The target was the peptidase M15A C-terminal domain-containing protein from Sphingomonadales.

Target sequence: MQLSENFTLEEMVRSQTAARLGIDNTPSPEVVANLKALCVHVLEPVRAHFNSPVIVSSGYRCPQLNVTIGGSKTSQHCNGEAADFRVLGQHNIVVFKWIWHNLDYDQLIYEFGESGWIHASFSAHRMRNMELTAVRRGGRVQYLPGLAA

Starting nanobody, numbered sequentially along the chain: EVQLLESGGGEVQPGGSLRLSCAASGFTISDYVMSWYRQAPGKQREWVSTIKKSGRTLYAESVKGRFTISRDNAKNTLYLQMSSLRAEDTAVYYCARFSYESGNRFSVEGVDVWGQGTLVTVKP

Predicted complex (target, then binder):
């Protein structure tokens, strides 16, 4: 199922953990609508600007999957409002800065440096335009305000 | 030459209103994230409001509901409409352009062009 010109439902719900553990990661129609909005407002503009594939590592996570992988109880991934991704051939910091300057979002997170990914969220009901950096400190994730590279 | 020139500051009574203007030259304001900052005597320069390239507006909690940022792209001018002014709003107000290298609207280090500032005084 196409969510947008270049993004499919399959890639936005794909999880090796869900497949291995037999977790049903099928989204509701409301989650599908949220995923469509995220693709149209965030992922498609990113793909178009960089003219390169956007590799989504995590999109929708049902509550069971989210708990299994240690996700936050209030994660926007559970609503289909967030994606973790990279742009092929681009540094994460470059992608983060471009999104900051050019797009609107709820959250934009530079997660774990250049070896990590970009987390972006879009919510029809709450658009904070909040920028964060996630780092690991003693095995725990800390969120710092803004881009901290 | 890239320049920002603020105007519209002055003295006002508590509860009053002012509109600040920032005329930009040497670049197109709609191509950049633009902000207003302010600096009270003896304090650090603090973020007030931002308008993103999309036109999305953001406000510091202390001014939300009282201040409105806008721009007129035809005049290449940024505005800050201030209402319900309070004594704590007394400051020099600066127009700012963010460098494309910035990723943090709260940090003055991301600003690559500053105006000279315009003083707003709210009488006690």
């Amino acid at each position: 199922m196409q969510l947008s010109e270049n993004f499919t439902l399959e890639e936005m719900v794909r999880s090796q953990t869900a497949a291995r553990l037999g977790i049903d990661n099928t989204p509701s129609p409301e989650v599908v609508a949220n995923l469509k909005a995220l693709c149209v407002h965030v992922l498609e503009p990113v793909r178009a600007h960089f003219n390169s594939p956007v590799i989504v590592s995590s999109g929708y996570r049902c509550p069971q999957l989210n708990v299994t992988i240690g996700g936050s109880k209030t994660s926007q991934h559970c609503n289909g409002e967030a994606a973790d991704f990279r742009v092929l051939g681009q540094h994460n910091i470059v992608v983060f800065k471009w999104i900051w300057h050019n797009l609107d979002y709820d959250q934009l997170i530079y997660e774990f440096g250049e070896s990590g990914w970009i987390h972006a969220s879009f919510s029809a009901h709450r658009m904070r335009n909040m920028e964060l950096t996630a780092v690991r400190r003693g095995g725990r994730v800390q969120y710092l305000p803004g881009l901290a590279a | 030459e890239v320049q920002l020139l603020e105007s519209g500051g002055g003295e006002v009574q508590p509860g009053g209103s002012l509109r600040l203007s920032c005329a930009a030259s040497g670049f197109t304001i709609s191509d950049y994230v633009m902000s207003w900052y302010r600096q009270a005597p003896g304090k650090q320069r603090e973020w007030v409001s931002t308008i993103k390239k999309s036109g999305r507006t953001l406000y510091a909690e202390s001014v939300k509901g009282r201040f409105t940022i806008s721009r007129d792209n035809a005049k290449n001018t940024l505005y800050l409409q201030m209402s319900s002014l309070r004594a704590e709003d007394t400051a020099v107000y600066y127009c700012a352009r963010f460098s494309y290298e910035s990723g943090n609207r709260f940090s003055v280090e991301g600003v690559d062009v500053w105006g000279q500032g315009t003083l707003v005084t709210v009488k006690p």

All structures and binding changes were predicted by computation, not measured at the bench.

## Round 1: G103M

The CDR3 substitution G103M made predicted binding much weaker. The glycine had formed a backbone-to-backbone hydrogen bond with target L147, whereas the methionine variant could not be placed reliably on the target. A long side chain may have been hard to accommodate here. The starting sequence remained the working design.

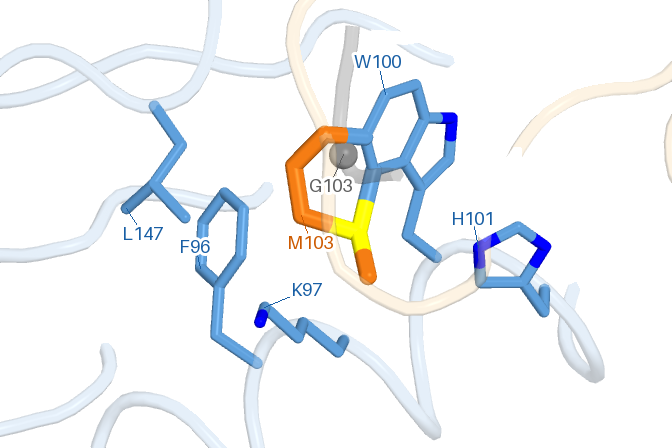
G103M is shown with target F96, K97, W100, H101 and L147, with the old residue in gray, the new in orange and the target in blue. Dashes in these pictures mark polar contacts in a single prediction; the text counts only contacts that most of the models share.

## Round 2: N104Y

N104Y, at the next CDR3 position, scored below the working design and was dropped. The asparagine had rested against target G146, but with tyrosine the binding arrangement became uncertain. The ring was perhaps too large to lie so near the target backbone.

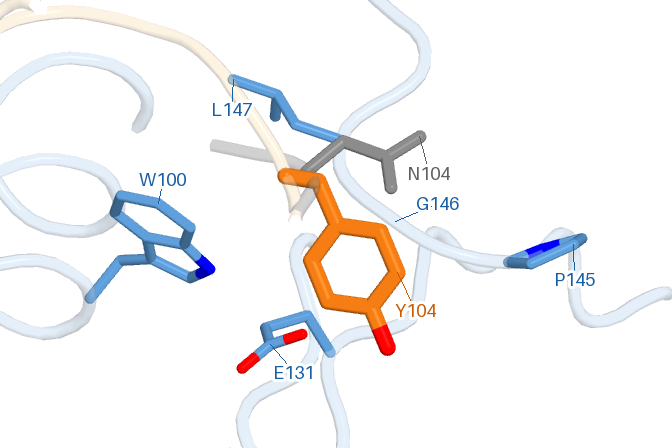
N104Y is laid onto the earlier design's pose, beside target P145, G146 and L147.

## Round 3: S54T

Predicted affinity was much higher with S54T in CDR2, and this variant became the working design. Threonine kept the serine's hydrogen bond to target D104 and added packing against target L103 and D104. Its extra methyl group probably improved the fit enough to outweigh the loss of packing between binder K53 and target N102.

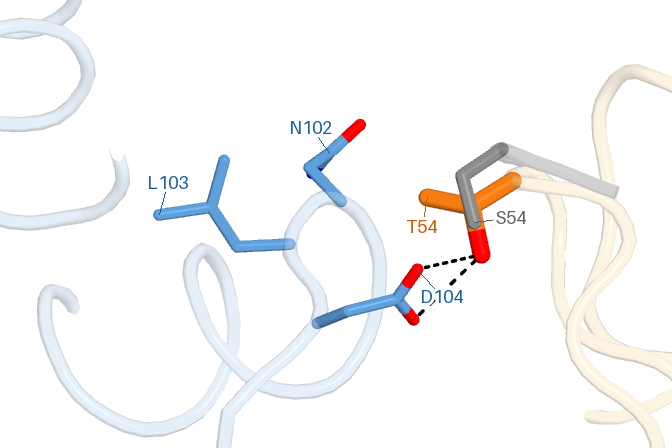
S54T is shown with target N102, L103 and D104.

## Round 4: R56S

Computed binding went up with R56S, also in CDR2, and the substitution was carried forward. Arginine had lain against target D104 and formed a salt bridge with it, while serine made a hydrogen bond to the same residue. A short hydroxyl side chain may have satisfied the carboxylate without the cost of immobilizing a long, flexible one.

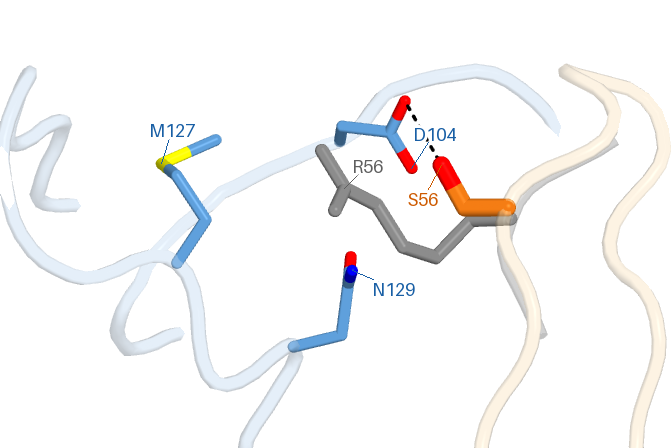
R56S is shown with target D104, M127 and N129.

## Round 5: T54H

T54H scored far below the working design, so threonine stayed. Histidine still hydrogen-bonded to target D104 and also reached the backbone of target N102, but its packing shifted from D104 to N102. In CDR3, binder E101 lost a backbone hydrogen bond to target K97. The larger ring may have disturbed how the binder sat, despite its new contacts.

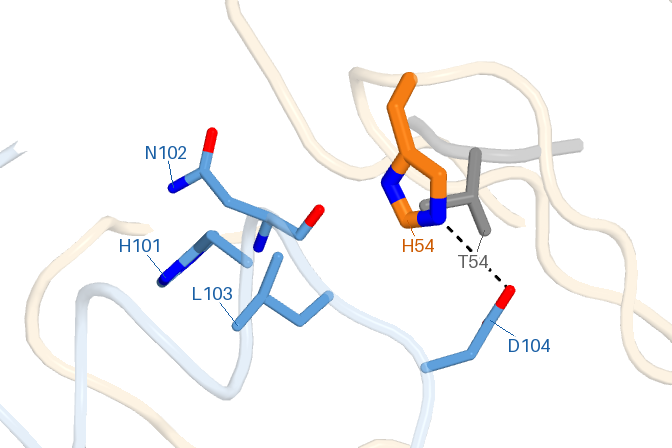
T54H is shown with target H101, N102, L103 and D104.

## Round 6: S102L

The CDR3 substitution S102L was expected to hurt binding greatly and was rejected. The serine's backbone had hydrogen-bonded to target H101, which leucine only grazed. Binder Y100 also lost its backbone bond to that histidine, and binder E101 lost its salt bridge to target K97. A new salt bridge between binder K52 and target D104 apparently could not offset the loosened loop.

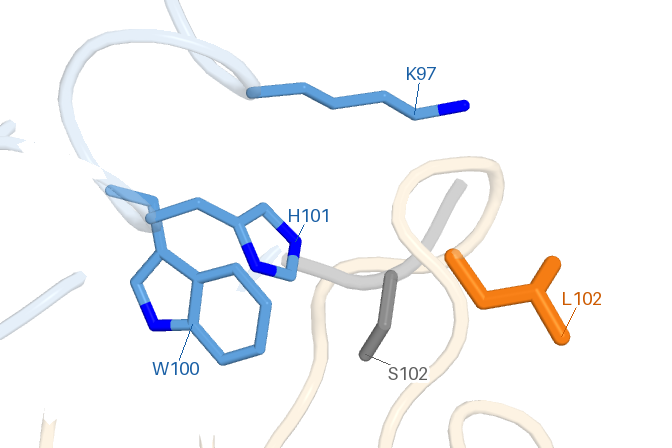
S102L is shown with target K97, W100 and H101.

## Round 7: E101Y

With E101Y in CDR3, predicted affinity was lower, and glutamate was retained. It had held target K97 through both a salt bridge and a backbone hydrogen bond. Tyrosine made only glancing contact with target K97, H101 and L147, suggesting that a neutral ring was a poor substitute for the charge pair.

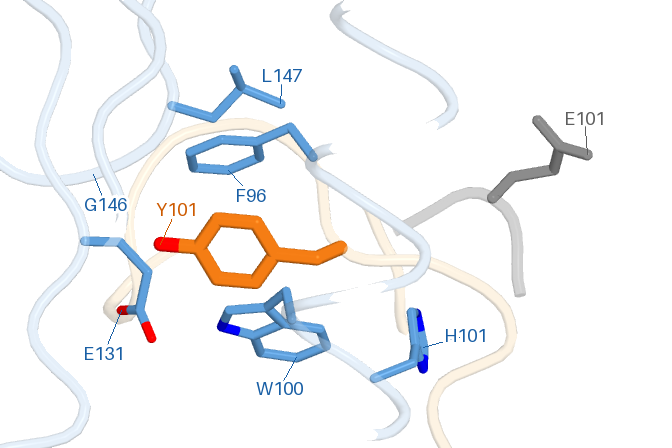
E101Y is shown with the old binder laid onto the new pose, near target W100, H101 and L147.

## Round 8: S56L

Computed binding went down sharply with S56L, which was discarded. Leucine lay against target D104 and N129 but could not replace the serine's hydrogen bond to the aspartate. Covering a charged group with a nonpolar side chain is generally costly, and that probably applied at this CDR2 position.

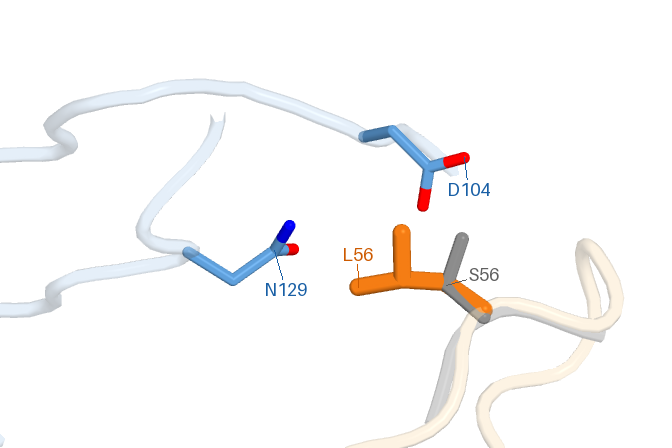
S56L is shown with target D104 and N129.

## Round 9: N104D

N104D made predicted binding stronger and joined the working design. The binder's new aspartate stayed against target G146 and gained a hydrogen bond to the backbone of target L147, while binder G103 lost its own bond to that residue. Binder S102 also added a hydrogen bond to target H101. Similar in size to asparagine but a stronger acceptor, aspartate may have seated CDR3 more favorably.

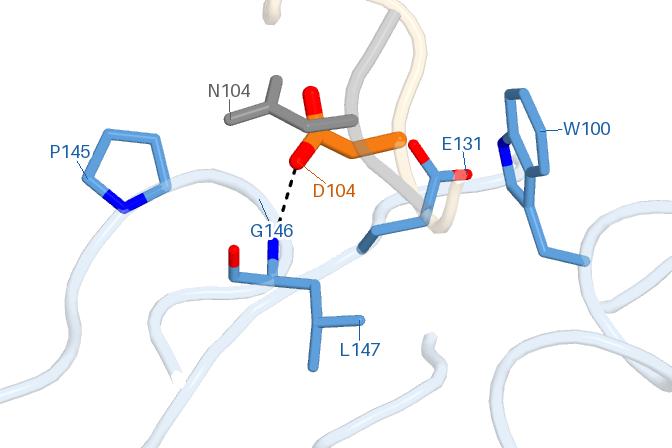
N104D is shown with target P145, G146 and L147.

## Round 10: R105G

Predicted affinity was far lower after R105G in CDR3, so arginine was kept. It had leaned on target W100, hydrogen-bonded to the backbone of target N129 and formed a salt bridge with target E131. With the side chain removed, no dependable arrangement of the complex emerged, consistent with the loss of an anchor.

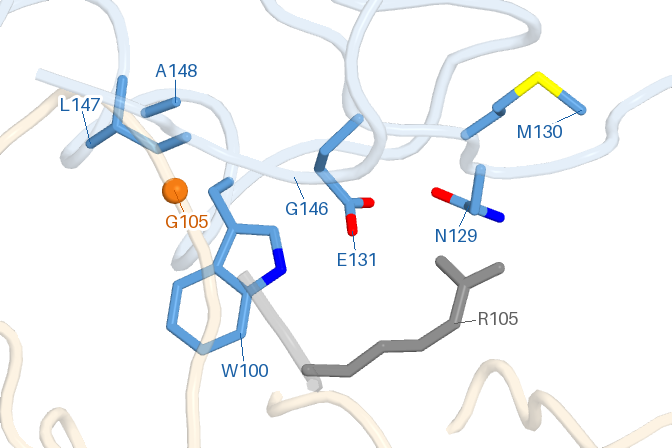
R105G is laid onto the earlier design's pose, beside target W100, N129 and E131.

## Round 11: K52Y

K52Y in CDR2 scored far below the working design and was set aside. Lysine had lain along target W100 and hydrogen-bonded to the target at Y105, N129 and the backbones of W100 and L103. The tyrosine variant's placement was uncertain, probably because a rigid phenol could not reproduce the network around the lysine's amino group.

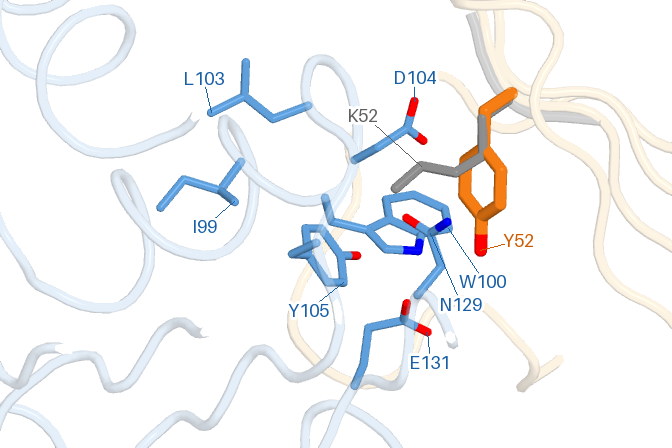
K52Y is laid onto the earlier design's pose, beside target W100, L103, Y105 and N129.

## Round 12: G103F

G103F was expected to hurt binding and was not adopted. By this stage the glycine only brushed the target. Phenylalanine added packing against target K97 and L147, but binder E101 lost its backbone hydrogen bond to K97. As with methionine, added bulk may have interfered with the loop's preferred shape.

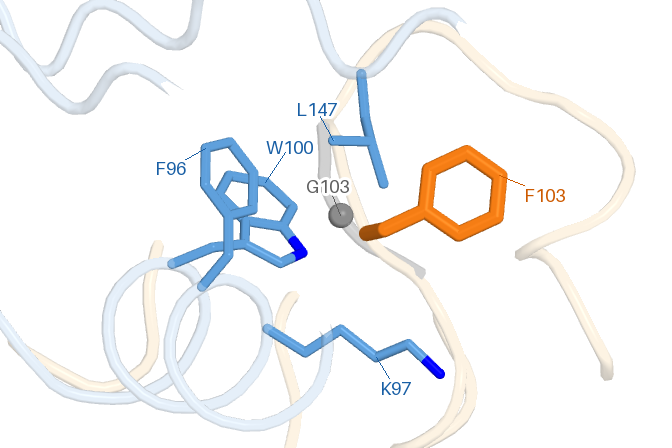
G103F is shown with target F96, K97, W100 and L147.

## Round 13: S102Y

Predicted binding was much weaker with S102Y, and serine stayed. Tyrosine preserved the backbone hydrogen bond to target H101 but lost the one from the side chain, and binder V33 no longer rested against that histidine. Together with the leucine result, this suggested that the position needed a small residue.

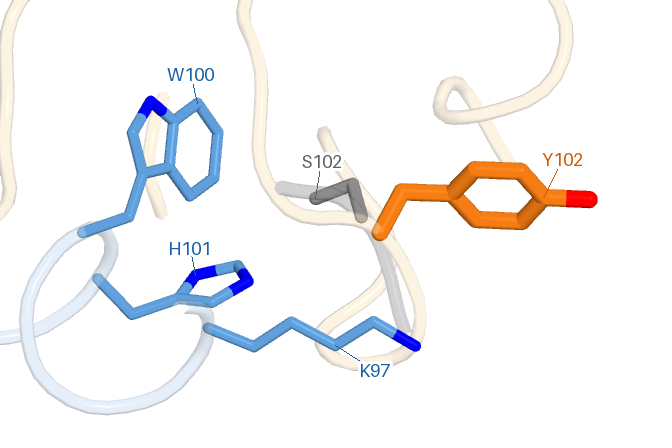
S102Y is shown with target K97, W100 and H101.

## Round 14: L58M

L58M in CDR2 sent computed binding steeply down, leaving the working design unchanged. Both leucine and methionine sat against target N129, so the contacts did not explain the difference.

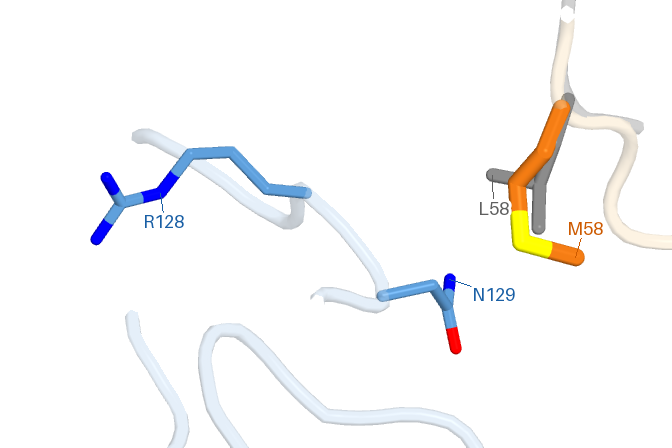
L58M is shown with target R128 and N129.

## Round 15: S56D

S56D gave a much lower predicted affinity and was rejected. Serine had hydrogen-bonded to target D104, whereas the aspartate variant could not be positioned with any certainty. Repulsion between neighboring carboxylates was a likely cause. Like leucine, aspartate also offered no side-chain hydrogen-bond donor, which both serine and arginine had supplied.

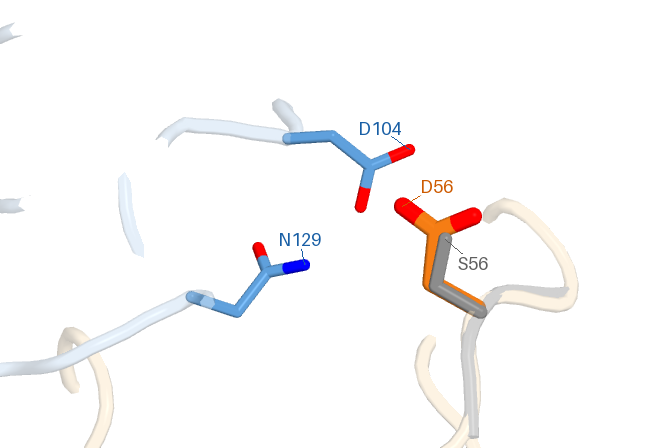
S56D is laid onto the earlier design's pose, beside target D104 and N129.

## Round 16: K52F

K52F was expected to hurt binding severely, so lysine remained. Phenylalanine had no polar group to take over the hydrogen bonds to target W100, L103, Y105 and N129, and the modelled complex was unreliable. With or without a hydroxyl, an aromatic ring appeared unsuited to this polar site.

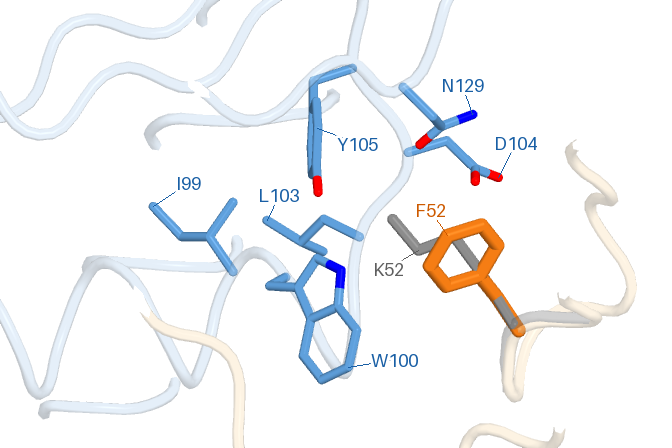
K52F is laid onto the earlier design's pose, beside target W100, L103, Y105 and N129.

## Round 17: V33H

The CDR1 substitution V33H scored below the working design and was dropped. Valine had contacted target W100 and H101, but histidine kept only W100. Binder K52 traded its hydrogen bonds to target W100 and Y105 for a salt bridge with target D104 and packing against N129. Binder Y100 gained contact with target W100, while binder S99 lost its backbone bond to target H101. The larger residue seemed to unsettle both neighboring loops.

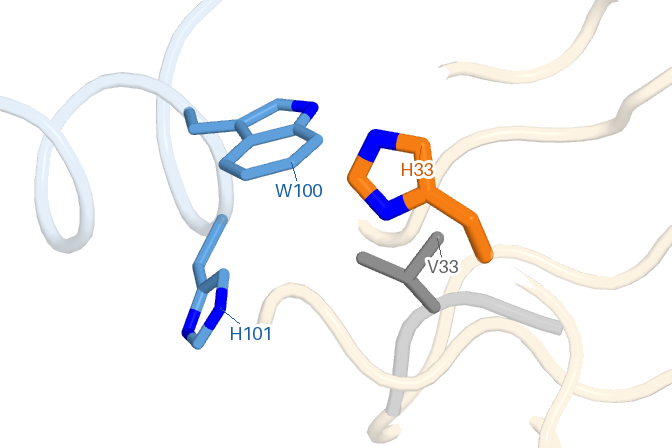
V33H is shown with target W100 and H101.

## Round 18: R105E

Computed binding fell greatly with R105E, which was not kept. Arginine had engaged target W100, N129 and E131, but the glutamate variant had no well-defined position on the target. Reversing the charge presumably turned attraction to E131 into repulsion, in addition to removing the anchor that glycine had also lacked.

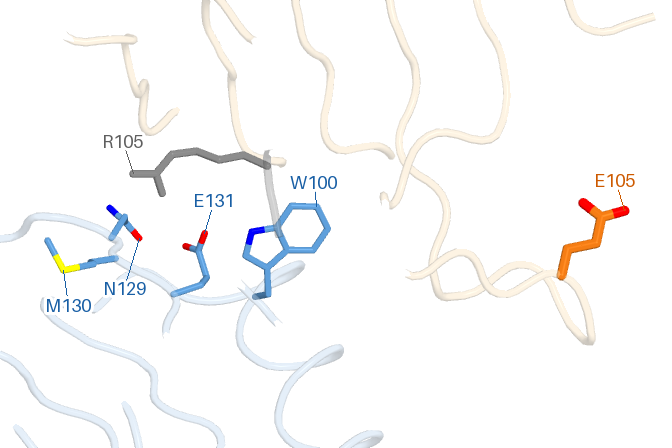
R105E is laid onto the earlier design's pose, beside target W100, N129, M130 and E131.

## The resulting design

The best design of the series carried S54T/R56S/N104D. Its predicted binding was much stronger than that of the starting nanobody, and its interface was modelled with confidence.

Final sequence: EVQLLESGGGEVQPGGSLRLSCAASGFTISDYVMSWYRQAPGKQREWVSTIKKTGSTLYAESVKGRFTISRDNAKNTLYLQMSSLRAEDTAVYYCARFSYESGDRFSVEGVDVWGQGTLVTVKP

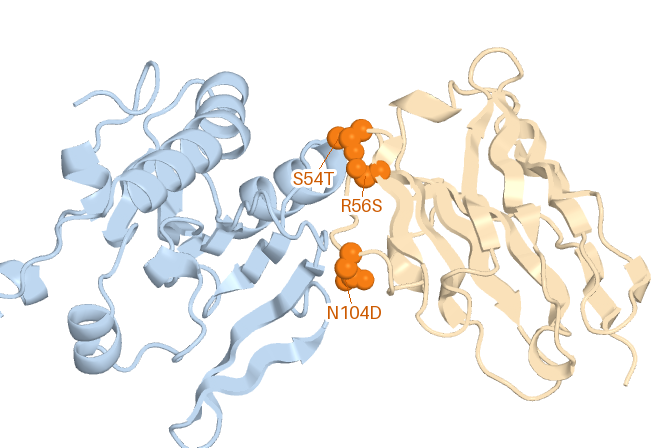
The whole final complex is shown with the target in pale blue, the binder in pale orange and the side chains that differ from the start as orange spheres.

## What the target favored

In CDR2, the predictions favored lysine at binder position 52, bonding to target Y105, N129 and nearby backbone groups. Small hydroxyl side chains suited target D104 best, with threonine at binder position 54 and serine at 56. Binder V33 and L58 supplied packing and were preferred to histidine and methionine, respectively.

In CDR3, the predictions favored complementary charges, with binder E101 facing target K97 and binder R105 facing target E131. Between them, compact residues did best: serine at 102 to bond with target H101, glycine at 103, and aspartate at 104 to reach the backbone of target L147.

The binder changes predicted to be worth avoiding were aromatic rings at 52, histidine at 54, a nonpolar or acidic residue at 56, bulk at 102 through 104, and loss of the charge pairs at 101 and 105. Overall, the modelled site favored well-matched polar groups over larger side chains, even when those added contacts.